Engineer: The target is a DUF2293 domain-containing protein from Pseudomonadota, and its site is a mostly helical surface with some loop residues. The binder is a nanobody.

Target sequence: MNRRDAVAAALAQLAPRLPDFETEAVIDRALASPGLRNARPDNAAWLALVAYARHVFTEYDTLLDEGYDRDSARHFVLDDLNAVLAEWGSRRRVSEEESAPEESAQEDEAP

Starting nanobody: QLQLQESGPGLVKPSETLSLTCTVSGGSVLSENNSWGWIRQPPGKGLEWIGHIFHDGRTFYNPSLENRVTISVDTSKNQFSLKLSSVTAADTAVYYCARHSKSYRFGRITISTYRGQGTLVTVSS

The two are predicted to dock like this:
């Protein structure tokens, strides 16, 4: 099984209702991102899914543009992020603790 | 038209409790689609979200402050308030009360924030 297929399989388990367009975008992020392309496929899929949801489906980037610090923006949108993940069928949630470690990896992928 | 007015002491001594009130006119603190919150901006720094409270009384606080913060609502006066305990000079900032409104369209969550004018609170001996 190639890496793309492994990431896709992991993503299908993590978010069974993720629409096709978003699925391709998340897979592309997992394969291309410097912090993710050498990670285990299941970890890469999760981290890419979370990053995609936060940047595309919440106001995270807008809050940063308005001058909120990164921690405030991340905490402010946490419930919204988890609601998006739940809509996509994920049983896994982002916690306050997980947001901190993920932010370090995600800084390399921020615009 | 919605108006938010901050009130409270502009000077607070270290170790004491900072207490601010926001008076809401042109809207209700019990509105289901809004949350009511506090934001601050220390001199030369970015905006820091402090926390917010929903119509049902649930509160969400910034983890960096949560052990010192209380946000509450007085529905009879259409007000909400902030108490920040054990203050230090690092708590000197312009404090804003705010209404946050969420809307959902095309799979996105949009947050619209209406802010008061802000009030400077200085923590000093």
């Amino acid at each position: 099984m190639n890496r793309r297929d492994a990431v896709a399989a992991a993503l299908a388990q993590l978010a069974p209702r993720l629409p096709d367009f978003e699925t391709e975008a998340v897979i592309d992020r997992a394969l291309a991102s410097p912090g993710l392309r050498n990670a285990r496929p299941d970890n890469a899929a999760w981290l890419a899914l979370v990053a995609y949801a936060r940047h595309v489906f919440t106001e995270y980037d807008t809050l940063l543009d308005e001058g909120y610090d990164r921690d405030s923006a991340r905490h402010f949108v946490l419930d919204d992020l988890n609601a998006v993940l739940a809509e996509w069928g994920s049983r896994r949630r982002v916690s306050e603790e997980e947001s901190a470690p993920e932010e370090s990896a995600q800084e390399d992928e921020a615009p | 038209q919605l108006q938010l007015q901050e009130s409270g002491p502009g000077l607070v001594k270290p170790s004491e409790t900072l207490s601010l009130t926001c008076t809401v006119s042109g809207g209700s603190v019990l509105s289901e689609n809004n949350s009511w919150g506090w934001i601050r901006q220390p001199p030369g720094k970015g905006l820091e979200w402090i926390g917010h409270i929903f119509h049902d009384g649930r509160t969400f606080y910034n983890p960096s402050l949560e052990n010192r913060v209380t946000i509450s609502v007085d529905t009879s006066k259409n007000q909400f308030s902030l108490k920040l305990s054990s203050v230090t000079a690092a708590d000197t900032a312009v404090y804003y009360c705010a209404r946050h409104s969420k809307s959902y369209r095309f799979g996105r969550i949009t947050i619209s924030t209406y802010r008061g004018q802000g009030t400077l609170v200085t923590v000093s001996s």

How do they meet?

Analyst: All structures and binding changes here are computed rather than measured. Numbering runs sequentially along each chain, without an antibody scheme. The binder's framework residues Ile39, Leu47 and Trp49 gather around target Tyr68, while its CDR2 and CDR3 loops reach the helix carrying target Phe76.

Engineer: Would lysine 102 to glycine, in CDR3, be a gain or a loss for binding?

Analyst: A predicted loss. Lys102 lies against target Asp80 and forms a salt bridge with it. Glycine has no side chain to do either, which may explain why the mutant has no reliable placement on the target.

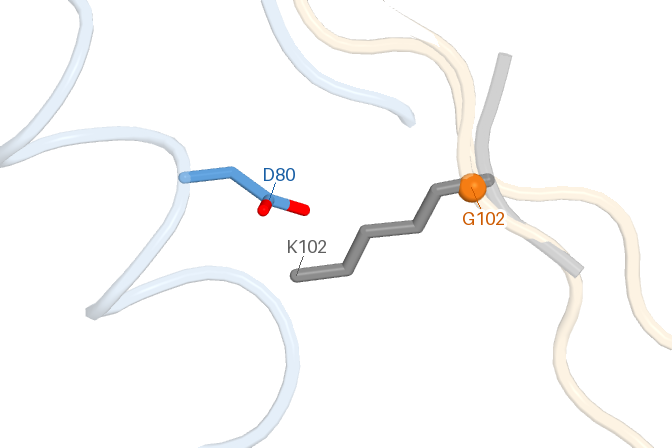
Lysine 102 to glycine beside target Asp80, with the old side chain gray, the new residue orange and the target blue. Each close-up shows one of several predicted models, with close polar atoms joined by dashes; the description keeps to bonds found in a majority of the models.

Engineer: Would swapping the baseline, our best design so far, for the histidine 52 to isoleucine mutant improve it?

Analyst: No, a setback is predicted. His52, in CDR2, rests against target Phe76. Isoleucine may fit that ring less well, but its complex is too uncertain to show how.

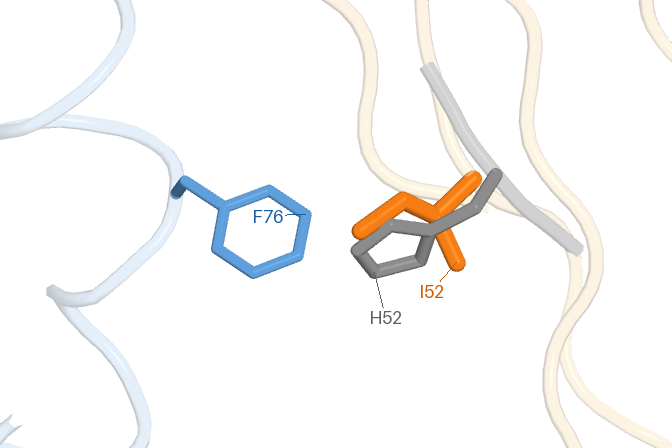
Histidine 52 to isoleucine, overlaid on the earlier design's pose, with target Phe76.

Engineer: Could tyrosine 104 to arginine, in CDR3, boost binding?

Analyst: Yes, it is expected to. Tyr104 has no consistent target contact, whereas the long, positive arginine forms a salt bridge with target Glu87. Binder Arg108 also gains a salt bridge to target Glu59 and a hydrogen bond to the backbone of target Thr58. This mutant becomes the baseline.

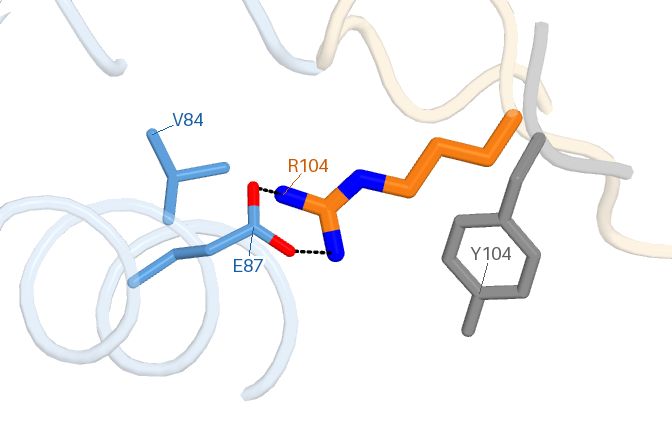
Tyrosine 104 to arginine, with target Val84 and Glu87.

Engineer: On this new baseline, is histidine 52 to isoleucine a gain or a loss?

Analyst: A large predicted loss. Again the histidine touching target Phe76 is gone, and no dependable binding arrangement emerges, even with Arg104 in the binder.

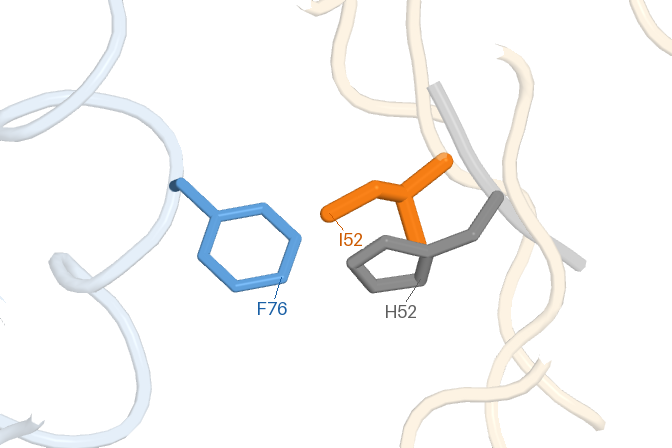
Histidine 52 to isoleucine beside target Phe76.

Engineer: Would switching to the isoleucine 109 to lysine mutant be an improvement?

Analyst: No, a major predicted setback. In CDR3, Ile109 makes a backbone hydrogen bond with target Phe57 and leans on target Asp80 and Val84. The mutant cannot be placed with confidence. A charge probably suits this partly nonpolar spot poorly, despite the acids nearby.

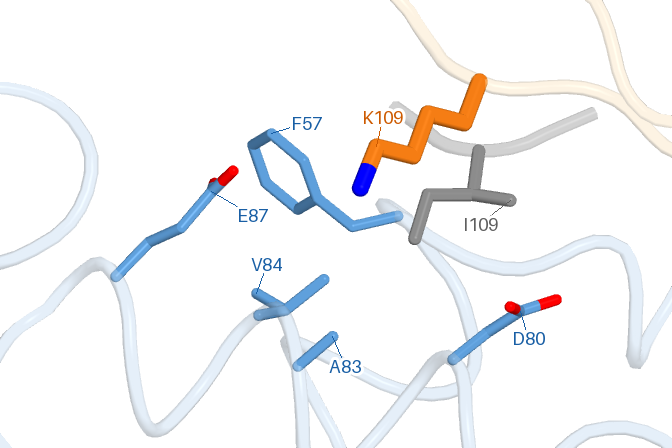
Isoleucine 109 to lysine among target Phe57, Asp80, Ala83, Val84 and Glu87.

Engineer: Could isoleucine 111 to arginine strengthen binding?

Analyst: No, predicted binding falls sharply. Ile111, also in CDR3, sits against target Glu59 and Phe76. Arginine may be too long and polar for that space, though there is no trustworthy mutant complex to inspect.

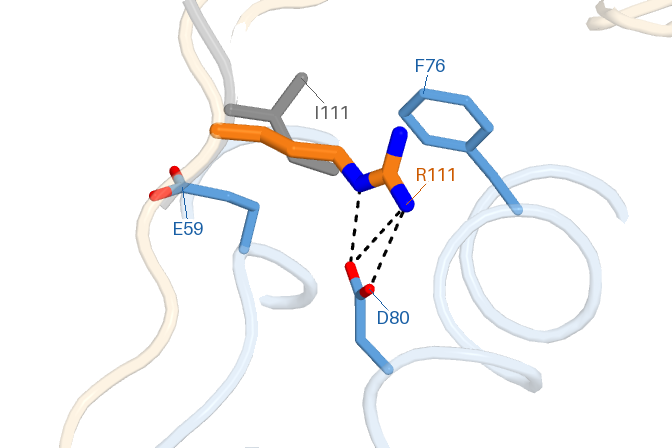
Isoleucine 111 to arginine, with target Glu59, Phe76 and Asp80.

Engineer: Would isoleucine 109 to phenylalanine be a gain or a loss?

Analyst: A large predicted gain. Phe109 keeps the backbone bond to target Phe57 and the packing against Asp80 and Val84, and also reaches target Ala83. The broad ring plausibly covers this helix face better. Binder Ile111 gains a backbone hydrogen bond to target Glu59 as well. The substitution is carried forward.

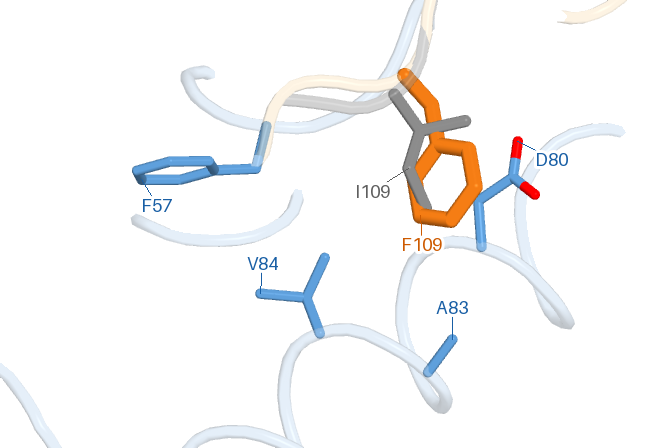
Isoleucine 109 to phenylalanine, with target Phe57, Asp80, Ala83 and Val84.

Engineer: Would trading the baseline for the threonine 110 to serine mutant help?

Analyst: No, it is predicted to be a lateral change. Either side chain at this CDR3 position only grazes target Glu59, so threonine's extra methyl seems to matter little. The baseline keeps Thr110.

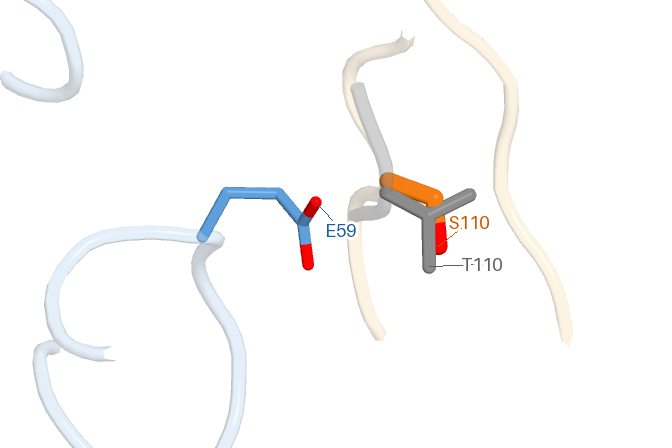
Threonine 110 to serine beside target Glu59.

Engineer: Could arginine 108 to glycine tighten binding?

Analyst: No, much weaker binding is expected. From CDR3, Arg108 hydrogen-bonds to the backbone of target Val56 and Thr58, lies against Phe57 and pairs with the charge of Glu59. Glycine merely brushes target Phe57, and binder Ile111 loses its backbone bond to target Glu59. The arginine appears to anchor this stretch of the loop.

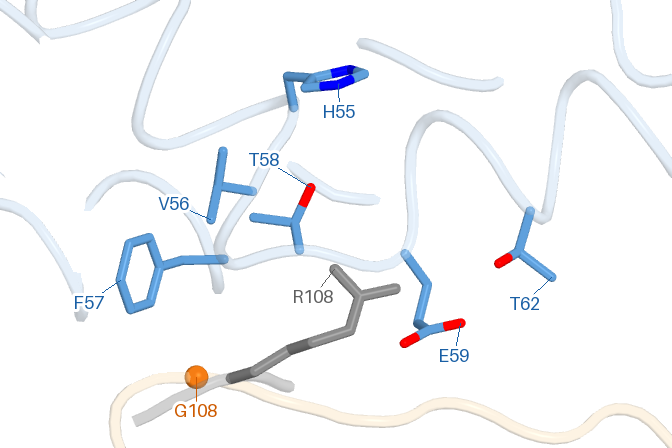
Arginine 108 to glycine, with target Val56, Phe57, Thr58 and Glu59.

Engineer: Is glycine 107 to methionine, next door, a gain or a loss?

Analyst: A large computed loss. Gly107 only skims target Phe57 and Val84, while methionine presses against target Phe57, Glu87 and Trp88. That added packing doesn't explain the result. Binder Ile111 loses its backbone bond to target Glu59, so perhaps the loop needs glycine's small size or flexibility to seat properly.

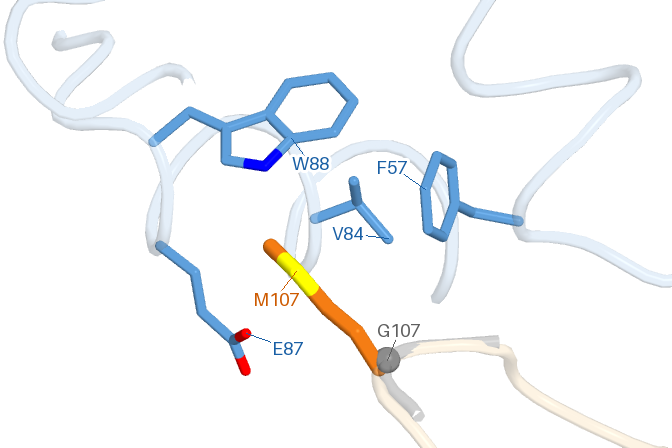
Glycine 107 to methionine among target Phe57, Val84, Glu87 and Trp88.

Engineer: Would the serine 35 to phenylalanine mutant improve on the baseline?

Analyst: Yes, an improvement is predicted. Ser35, in CDR1, makes no lasting contact, but phenylalanine reaches target Phe76, probably enclosing that ring in more nonpolar surface. Binder Trp49 also gains packing against target Ser72. This is the new baseline.

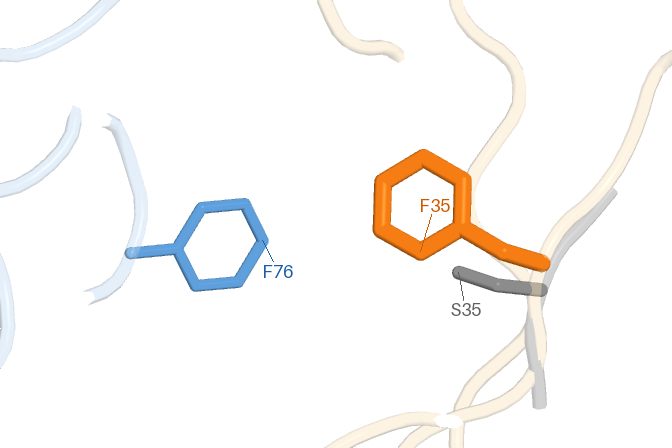
Serine 35 to phenylalanine beside target Phe76.

Engineer: Could histidine 52 to valine boost binding?

Analyst: No, modelled binding drops steeply. His52 now touches target Phe76 only lightly. Valine contacts target Tyr68 and Phe76, but the whole binder shifts. Its Phe60 gains contact with target His75 and Phe76, and its His100 hydrogen-bonds to target Tyr68. Meanwhile binder Ile39 leaves target Tyr68, and binder Leu47 loses its packing and backbone bond with target Gly67. The new contacts apparently cannot repay that lost framework grip.

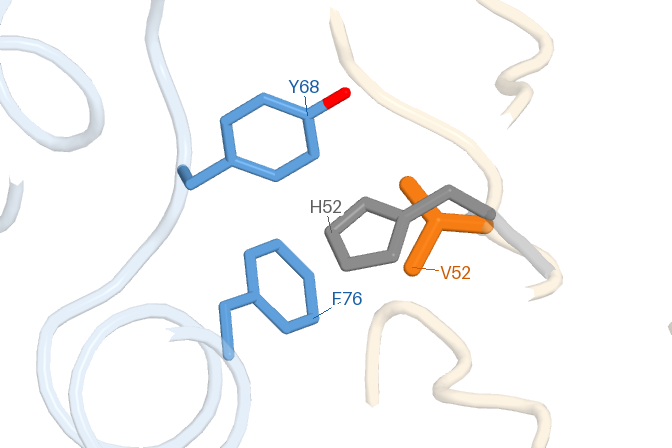
Histidine 52 to valine, with the old binder overlaid on the new pose, beside target Tyr68 and Phe76.

Engineer: Would phenylalanine 109 to asparagine be a gain or a loss?

Analyst: A heavy predicted loss. The backbone bond to target Phe57 and the ring's packing give way to glancing contacts with target Phe57, Glu59, Asp80 and Val84. Binder Trp49, Lys102 and Arg108 also lose packing against target Ser72, Asp80 and Val56, respectively. Together with lysine's result, this suggests the position needs hydrophobic bulk.

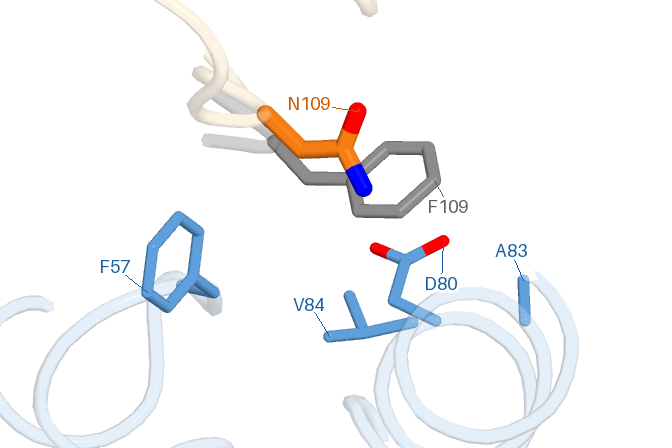
Phenylalanine 109 to asparagine, with target Phe57, Asp80, Ala83 and Val84.

Engineer: Would adopting the isoleucine 111 to histidine mutant improve things?

Analyst: No, it is a predicted setback. Histidine retains the backbone bond to target Glu59 and the packing against Glu59 and Phe76, and adds a hydrogen bond to target Asp80. The contacts alone don't explain the decline. As with arginine, burying a polar group here may cost more than it returns.

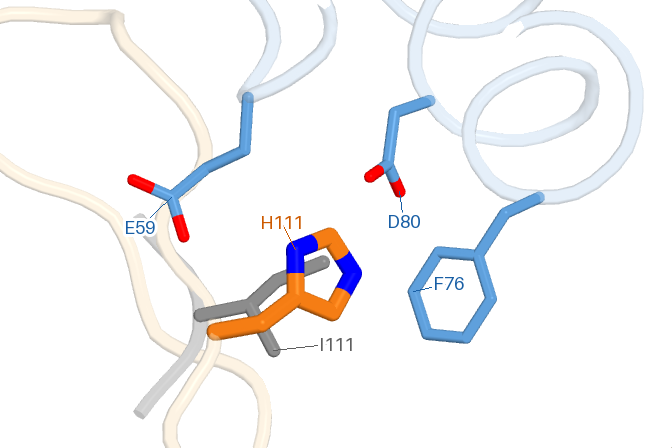
Isoleucine 111 to histidine, with target Glu59, Phe76 and Asp80.

Engineer: Could arginine 104 to asparagine raise affinity?

Analyst: No, it is expected to lower it. The salt bridge to target Glu87 disappears, and the shorter, neutral asparagine finds no stable partner on the target, much like the original tyrosine. Binder Arg108 also loses its bond to the backbone of target Thr58.

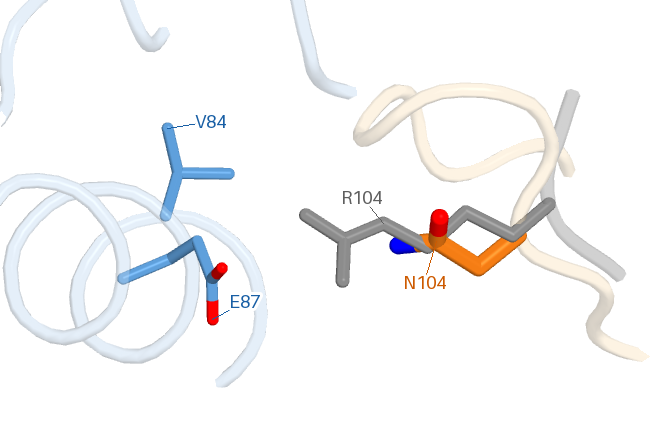
Arginine 104 to asparagine, with target Val84 and Glu87.

Engineer: Is lysine 102 to asparagine a gain or a loss?

Analyst: A loss, by prediction. Asparagine hydrogen-bonds to target Asp80 but gives up lysine's salt bridge and packing there. Since glycine also fares worse, length and positive charge may both matter.

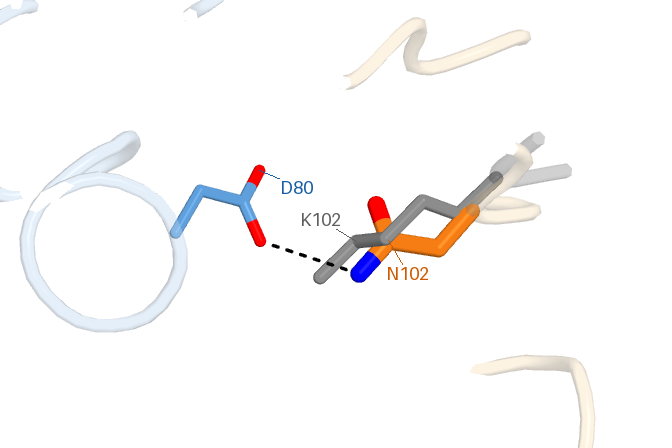
Lysine 102 to asparagine beside target Asp80.

Engineer: Which design comes out best overall?

Analyst: The one combining serine 35 to phenylalanine, tyrosine 104 to arginine and isoleucine 109 to phenylalanine. Its predicted binding is far better than the start's, and its interface is modelled with confidence.

Final nanobody: QLQLQESGPGLVKPSETLSLTCTVSGGSVLSENNFWGWIRQPPGKGLEWIGHIFHDGRTFYNPSLENRVTISVDTSKNQFSLKLSSVTAADTAVYYCARHSKSRRFGRFTISTYRGQGTLVTVSS

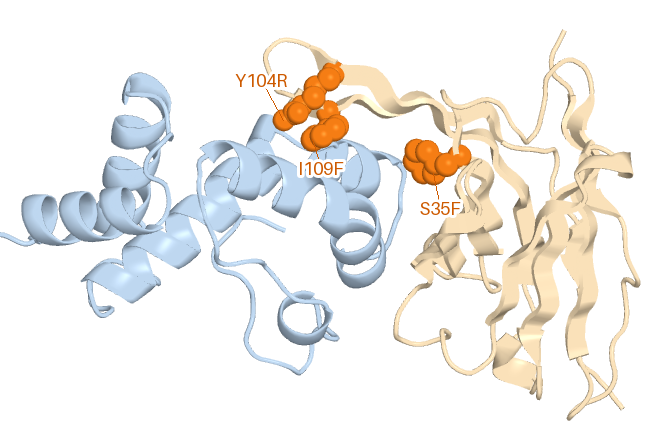
The whole final complex, with the target pale blue, the binder pale orange and the side chains that differ from the start as orange spheres.

Engineer: So what does this target want from a binder?

Analyst: The predictions favor long, positive side chains facing its acids: binder Lys102 at target Asp80, Arg104 at target Glu87, and Arg108 at target Glu59 and the neighboring backbone. They favor nonpolar packing alongside these, with binder Phe109 over target Ala83 and Val84, and binder Phe35, Trp49 and Ile111 around target Phe76. The framework appears to matter too, with Ile39 and Leu47 holding the target's loop around Tyr68.

Although the site is acidic, they disfavor positive or polar replacements at binder positions 109 and 111. They also argue against methionine in place of the binder's Gly107, and against beta-branched valine or isoleucine in place of its His52, while position 110 tolerates serine. An added contact is not enough in these predictions: they favor side chains that suit their immediate surroundings and leave the existing backbone hydrogen bonds intact.